# Reading a nanobody interface with a PemK/MazF toxin

The target is a PemK/MazF family toxin from a type II toxin-antitoxin system of the Terrabacteria group. The binding site combines strands and neighboring loops, with exposed hydrophobic side chains bordered by polar and charged ones. The binder is a nanobody (VHH) of 118 residues, numbered sequentially like the target. All structures and changes in binding described here are computed, and none has been measured.

Target sequence: MSQLLRGRIYRALPAGFDVDHYFVVVSNNARNRALPSVLAVRLTTRPKPVLSSIVEIPPDEVLSGRAVCDDVYELWDDEVRQDVGALSPATIRAIGEGLQAALGL

Starting binder: QVQLVESGGGLVQPGGSLRLSCVDSRSIDSRLIKNWYRQAPGKERELVAALFPNGSTNYADSVKGRFTISRDNAKNTVYLQMRDLKPEDTAVYYCNLFSVSDVGNAPWGQGTQVTVSS

Predicted starting complex, target first:
């Protein structure tokens, strides 16, 4: 049901936020097509502690900074304001490792 | 000191062209998203064009193929080249540069007026 895709960055304004933020969709696409919403992690350029759950995004990606795998959000298609672009497969894999660390898997 | 100045607006006939300029010392920071917005009377400010850190661009559907965002780091300037202008492009145009974490916090300039009328 959702048209949002794993590994893509979206600018969105989810419920509970006052300003747009950038999110990477991390939920698998089979699940995304079957359900009305997706799961995503927030991007930031603010200083963060060094943790395996906080994944650096290289400067040659469409956006740089950090993916905070500790902060998982539900996104709905009508909350999306901009489809920014895709992260590289290597960066998507690193974010997956960050989620495993955050969740103890 | 950050001081943002937009210029290049004016009165133009439909089908005409203008190039807007935004002078800002932060424009050479490749980590910042460089953006043009516009606000028509009685409407909300809308994103028109974005230039991302990796050099990719994104445009509102209403301006795709007619507008081009670019930068010149030697001049600390971000440009919006507008072609095939239409009356619905009439607005005040603002540039706004921000990091991923500062979307709502970057200061706005005074903007530059673009008026397209026959």
């Amino acid at each position: 049901m959702s048209q949002l895709l794993r590994g893509r960055i979206y600018r969105a304004l989810p419920a509970g936020f006052d300003v747009d933020h950038y999110f990477v969709v991390v939920s698998n696409n089979a699940r995304n097509r079957a359900l009305p919403s997706v799961l995503a992690v927030r991007l930031t350029t603010r200083p963060k502690p060094v943790l395996s759950s906080i994944v650096e995004i290289p400067p040659d990606e469409v956006l740089s900074g950090r993916a905070v795998c500790d902060d998982v959000y539900e996104l709905w298609d009508d909350e999306v304001r901009q489809d920014v672009g895709a992260l590289s497969p290597a960066t998507i894999r690193a974010i997956g490792e960050g989620l495993q660390a955050a969740l103890g898997l | 000191q950050v001081q943002l100045v937009e210029s290049g607006g004016g009165l133009v006939q439909p089908g005409g062209s203008l190039r807007l300029s935004c002078v800002d010392s932060r424009s050479i920071d490749s980590r910042l998203i460089k953006n043009w917005y516009r606000q028509a009377p009685g409407k909300e400010r809308e994103l028109v064009a974005a230039l991302f850190p990796n050099g990719s661009t994104n445009y509102a559907d209403s301006v795709k193929g007619r507008f081009t965002i670019s930068r010149d780091n030697a001049k600390n300037t971000v440009y919006l080249q507008m072609r095939d202008l239409k009356p619905e492009d009439t607005a005040v145009y603002y540039c706004n540069l921000f990091s991923v974490s500062d979307v709502g916090n970057a200061p706005w300039g005074q903007g530059t007026q673009v008026t397209v009328s026959s």

At the start, the binder's CDR2 lies along target residues E61, V62 and L63 and reaches the strand carrying Q82, D83 and V84. CDR3 covers the target's D20, Y22 and the stretch from L43 to R46, while I33 of CDR1 meets Y22 and L63. Each mutant is made from, and compared with, the best design so far, called the reference. Substitutions always refer to the binder.

## CDR2 and the V62 loop

Bearing the N54Y substitution, the binder is predicted to bind much less strongly. N54 rests against the target's E61 and V62, and the tyrosine mutant cannot be placed reliably on the target. A large aromatic ring may be hard to accommodate beside this loop.

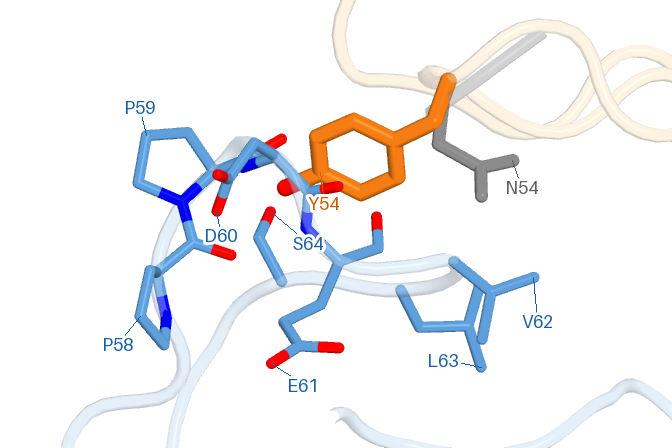
N54Y laid onto the earlier pose near target E61 and V62, with the old side chain gray, the new one orange and target residues blue. In every panel, a dashed line is a polar contact in that particular model; the text follows the consensus of the predictions, so the two can differ.

With F52Q/F98Y, modelled binding is far looser than in the reference. F52 covers the target's V62, L63 and V84, and F98 leans on target Y22. The mutant has no dependable pose. Glutamine is a poor chemical match for three aliphatic side chains, but the two substitutions cannot be judged separately.

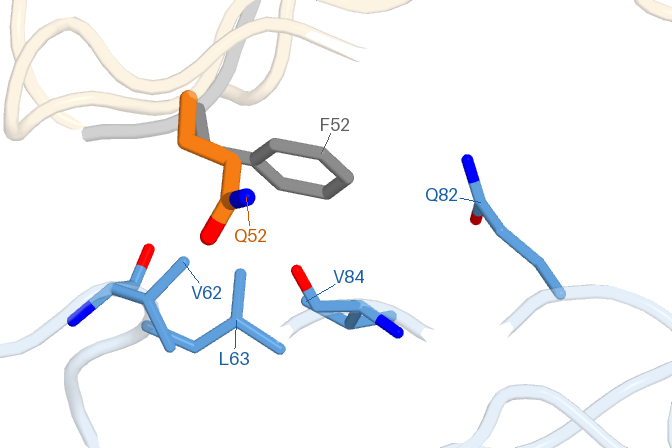
F52Q laid onto the earlier pose, with target V62, L63, Q82 and V84.

For P53K, predicted affinity falls sharply. P53 touches the target's L63, and its ring restricts the CDR2 backbone. Lysine is flexible and charged, but the mutant's placement is too uncertain to show whether either property matters in this background.

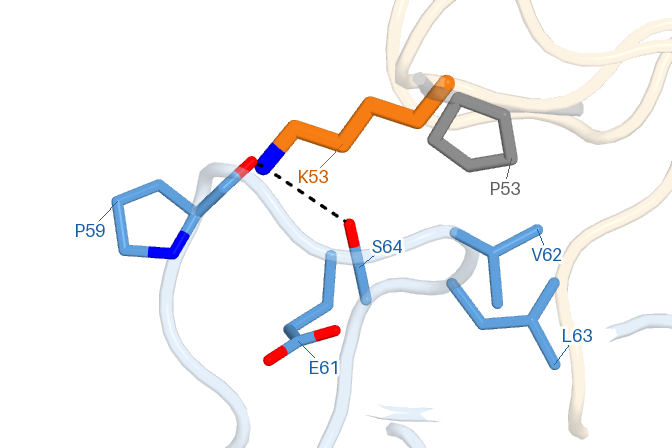
P53K beside the target loop containing P59, V62, L63 and S64.

## The surface around Y22 and L63

The V100L mutant is expected to bind much more weakly. V100 sits among the target's Y22, L43 and L63, and no convincing pose emerges with leucine. Both residues are hydrophobic, so the likely difficulty is shape: leucine reaches further and branches further from the backbone.

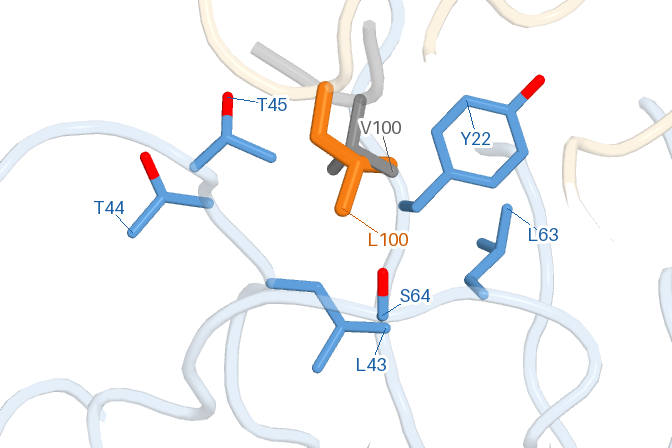
V100L among target Y22, L43, T44 and L63.

I33A/S56H is likely, by prediction, to be far looser than the reference. I33 spans the target's Y22 and L63, whereas S56 only grazes target V62. Alanine removes hydrophobic surface and histidine adds bulk at the edge. Either could contribute, and the mutant's position on the target is unresolved.

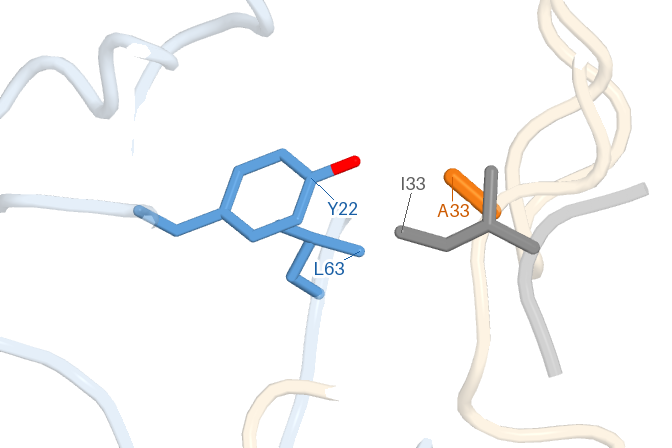
I33A next to target Y22 and L63.

V103P brings a large decrease in computed affinity. V103 lies against the target's D20 and Y22. Proline is similar in size but removes a backbone NH and constrains CDR3, which may matter, although the model offers no trustworthy contacts to check.

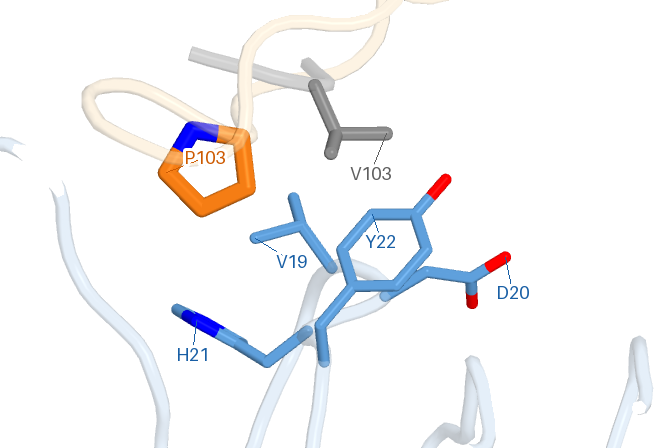
V103P near target V19, D20, H21 and Y22.

Carrying I33G, the binder is predicted to hold the target much less tightly. Glycine leaves no side chain to meet the target's Y22 and L63, and the pose becomes uncertain. Together with the alanine-containing mutant, this suggests that position 33 needs some hydrophobic bulk.

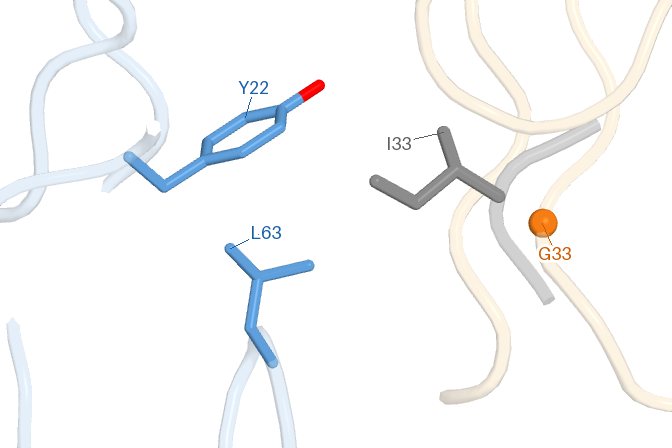
I33G laid onto the earlier pose, with target Y22 and L63.

## The flanks near Q82 and T45

With A50V/S99G, the model points to far looser binding. A50 has only glancing contact with the target's Q82, as does S99 with target T45. The mutant finds no settled pose, and such light contacts do not explain the loss. Crowding at 50 and extra flexibility at 99 are both possible.

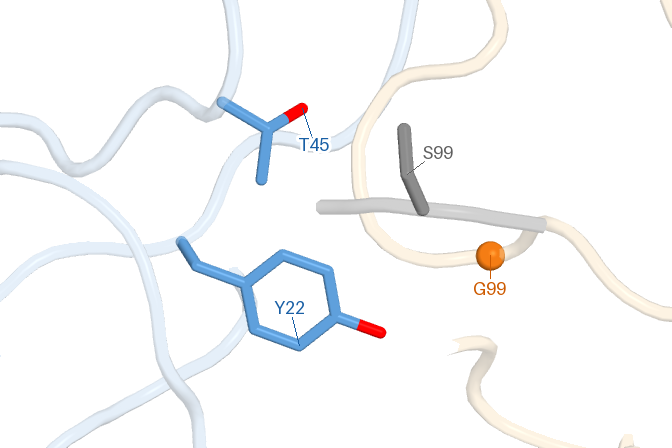
S99G laid onto the earlier pose, with target Y22 and T45.

Predicted affinity drops steeply for A50I/S101N. The small S101 hydrogen-bonds to the target's T44 and T45, including the T45 backbone, and its own backbone bonds to target R46. Asparagine may not reproduce that close geometry. However, the mutant cannot be positioned reliably, and the larger residue at 50 could also be responsible.

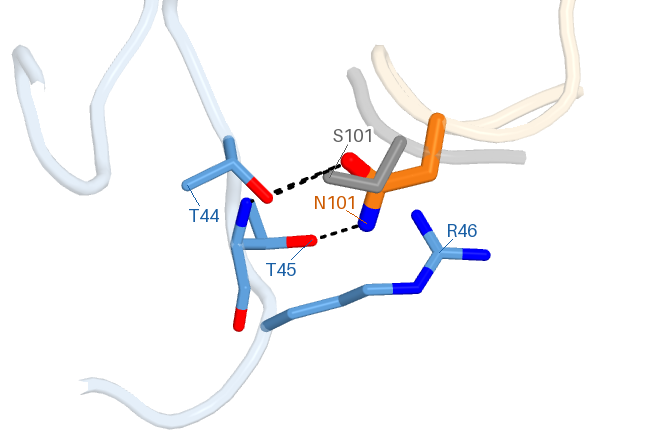
S101N beside target T44, T45 and R46.

Bearing R31L/F52Y, the binder is expected to bind less strongly. R31 has no persistent contact with the target, while tyrosine at 52 adds a hydroxyl to the ring covering target V62, L63 and V84. That polar group may suit the patch poorly, but the pose is uncertain and neither substitution is isolated.

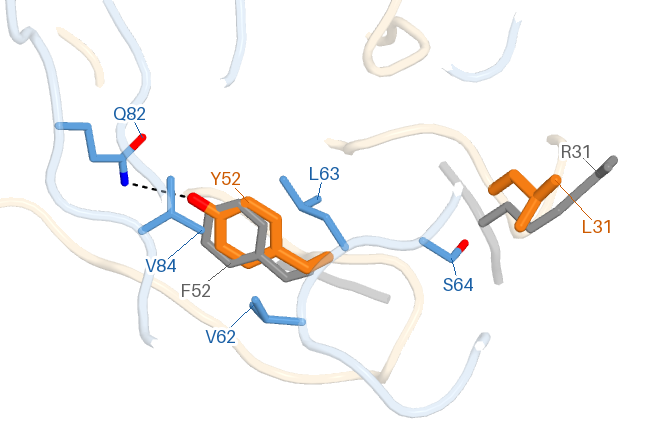
F52Y and R31L, with target V62, L63, S64, Q82 and V84.

## The strands and the D20 edge

The F98E mutant is predicted to be tighter than the reference. F98 lies against the target's Y22, whereas E98 forms a salt bridge with target R11. Elsewhere, the binder's framework residue Y37 gains a hydrogen bond to R11, and its N58 gains one to target Q82. Pairing with the arginine appears to be worth more than the aromatic contact, perhaps because I33, V100 and V103 already cover Y22. F98E is carried forward as the new reference.

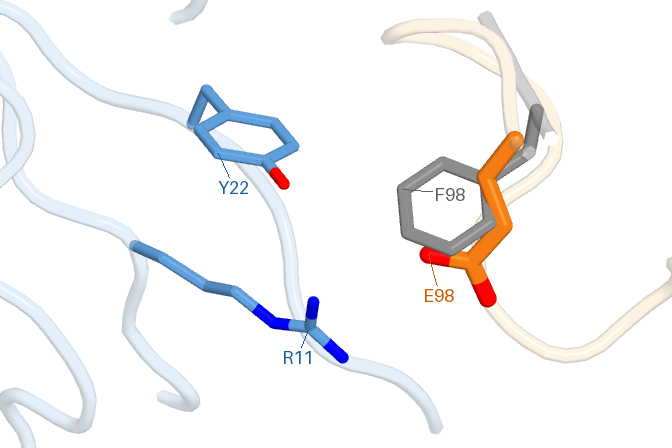
F98E with target R11 and Y22.

With N58F added, computed affinity decreases greatly. N58 lies along the target's Q82 and hydrogen-bonds both to it and to the backbone of D83. Phenylalanine can make neither bond and only brushes Q82. The binder's E98 gains a hydrogen bond to target Y22, which apparently does not compensate.

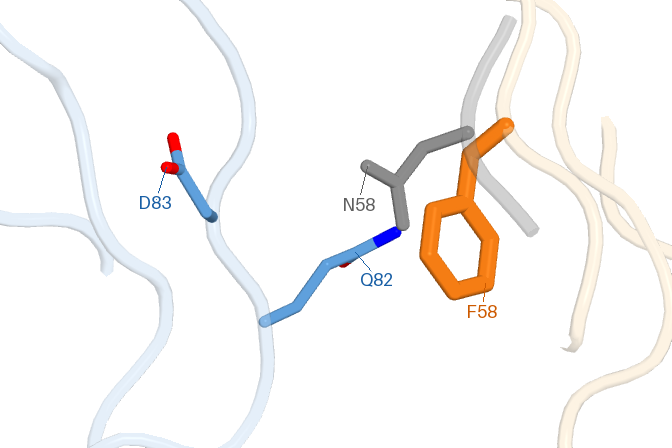
N58F beside target Q82 and D83.

Carrying V103P on the E98 background, the binder is predicted to bind less strongly. Proline keeps the contacts with the target's D20 and Y22 and adds H21. However, the binder's V100 loses contact with Y22, and N58 loses its hydrogen bond to Q82. A constrained CDR3 may shift the wider interface, which would fit both proline mutants.

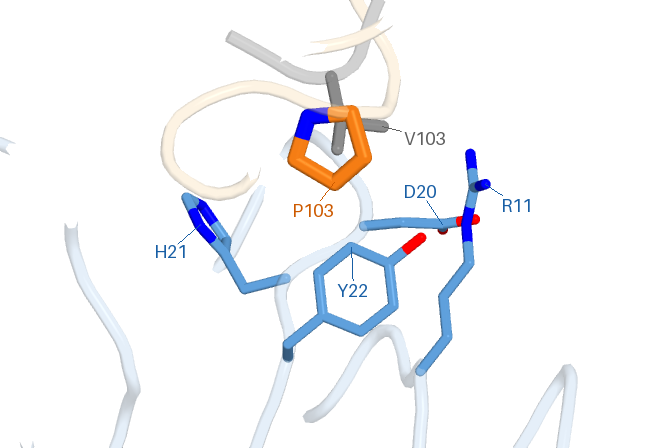
V103P with target R11, D20, H21 and Y22.

## The loop from P59 to S64

F52Y/N54Q is modelled as far looser than the reference. Both positions face the target's V62, with F52 also reaching L63 and V84 and N54 reaching E61. Each side chain grows, and the mutant lacks a credible pose, so this pair alone cannot show which change is costly.

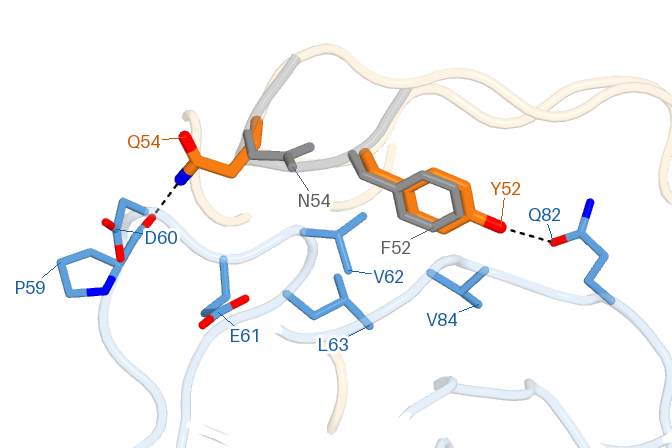
F52Y and N54Q, with the target's P59 to L63 loop, Q82 and V84.

N54Q by itself also lowers predicted affinity by a large margin. Glutamine keeps the contacts with the target's E61 and V62, reaches D60, and hydrogen-bonds to the backbones of D60 and V62. These added contacts do not explain the result. Since tyrosine also fares badly, a longer side chain here may carry a cost in strain or desolvation.

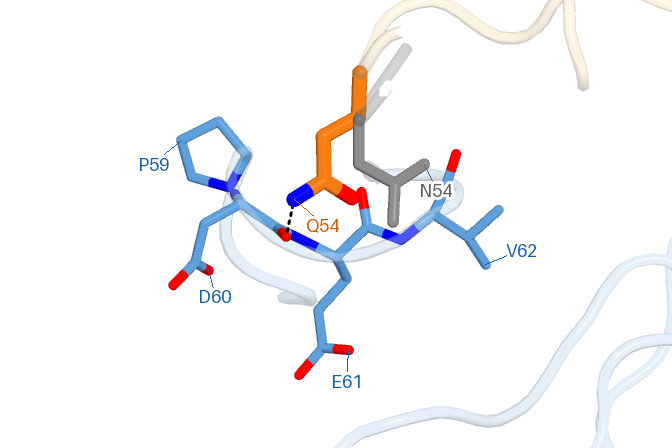
N54Q against target P59, D60, E61 and V62.

Bearing R31S/P53K, the binder is predicted to bind more strongly. K53 keeps proline's contact with the target's L63 and hydrogen-bonds to S64 and the backbone of P59. It also makes a backbone-to-backbone hydrogen bond with target V62, plausibly using the NH that proline lacks. S31 just reaches S64, where R31 had no lasting contact, and the binder's I33 and F52 lose contact with L63.

The new bonds are an appealing explanation, but P53K alone fares far worse in the starting design. Lysine may therefore need S31, E98 or both, and these mutants cannot distinguish the possibilities. R31S/P53K joins F98E in the reference.

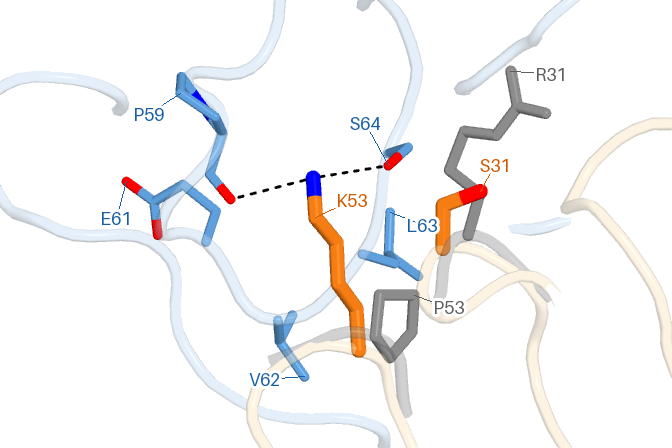
P53K and R31S, with target P59, E61, V62, L63 and S64.

## Polar contacts at T45 and Q82

With S101R, binding is expected to be far looser than in the reference. Serine bonds closely to the target's T44, T45 and R46, and the arginine mutant has no well-defined pose. A long, positive side chain probably fits this space poorly and may be repelled by R46.

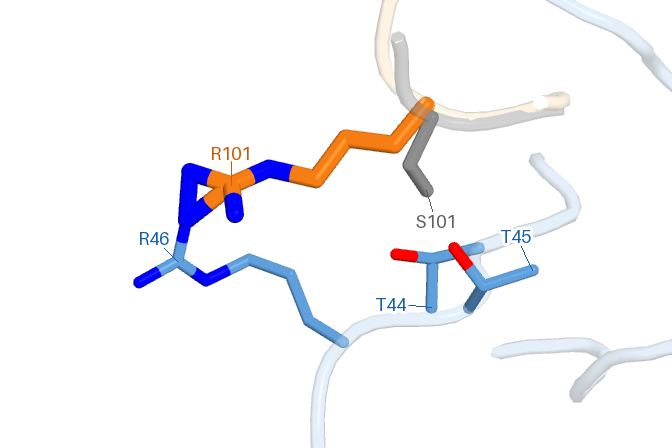
S101R beside target T44, T45 and R46.

V100N causes a large fall in predicted affinity. Valine contacts the target's Y22, L43, T44 and L63. Asparagine keeps Y22 and T44 and hydrogen-bonds to T45 and the backbones of T45 and S64, but loses both leucines. The binder's I33 and F52 regain L63 as K53 loses it. Taken with V100L, this suggests a site that needs both valine's nonpolar character and its compact shape.

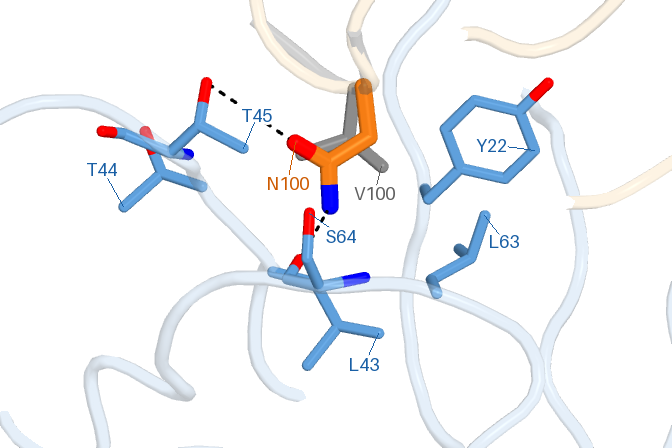
V100N among target Y22, L43, T44, T45, L63 and S64.

Carrying N58F/S99D, the binder is computed to bind less strongly. F58 rests against the target's Q82 but gives up the hydrogen bonds to Q82 and the D83 backbone. D99 preserves the contact and hydrogen bond that S99 makes with target T45 in this reference. Again, target L63 passes from K53 to I33 and F52, and V100 also loses target T44. The missing bonds at 58 fit the earlier N58F result, although the effect of S99D is not isolated.

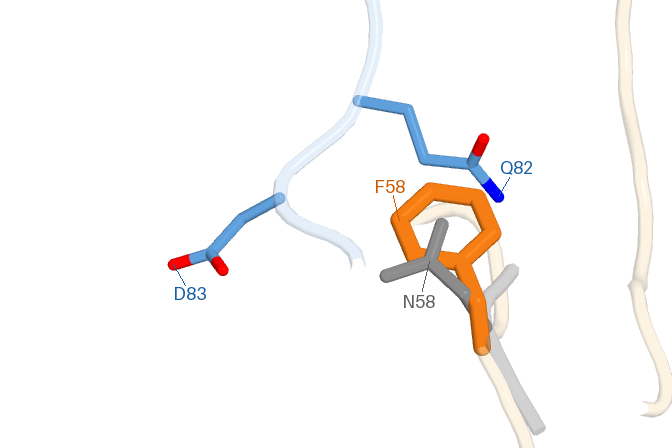
N58F with target Q82 and D83.

## What this target wants from a binder

The best design overall is R31S/P53K/F98E. It is predicted to bind far better than the starting nanobody, and its modelled interface is moderately confident.

Final binder: QVQLVESGGGLVQPGGSLRLSCVDSRSIDSSLIKNWYRQAPGKERELVAALFKNGSTNYADSVKGRFTISRDNAKNTVYLQMRDLKPEDTAVYYCNLESVSDVGNAPWGQGTQVTVSS

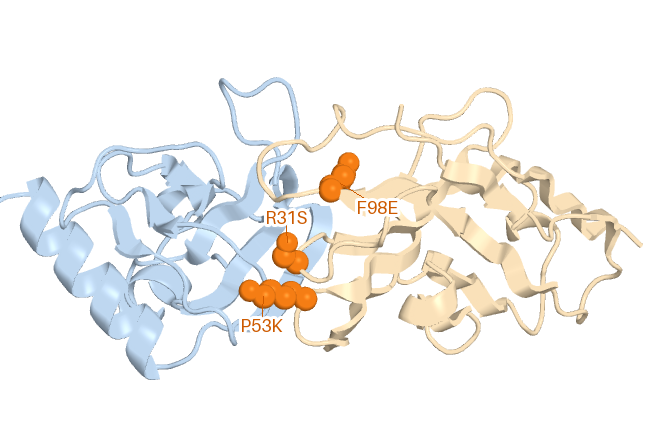
The whole final complex, with the target pale blue, the binder pale orange and the side chains that differ from the start as orange spheres.

The predictions favor a closely fitted hydrophobic center. Binder V100 sits among the target's Y22, L43 and L63, with I33 and V103 also covering Y22. F52 covers target V62 and V84, though its replacements are only tested in pairs.

Around that center, they favor specific polar partners: an acidic E98 and the hydroxyl of Y37 for the target's R11, the amide of N58 for Q82 and D83, and a small S101 for T44 through R46. K53 engages the target's P59 to S64 loop, but is favored only alongside S31 and E98.

They disfavor stripping the side chain from 33, enlarging 54 or 101, making 100 longer or polar, and placing phenylalanine at 58 or proline at 103. Extra hydrogen bonds are not enough, as N54Q and V100N show: in these models, new polar contacts appear to help only when the surrounding fit suits them.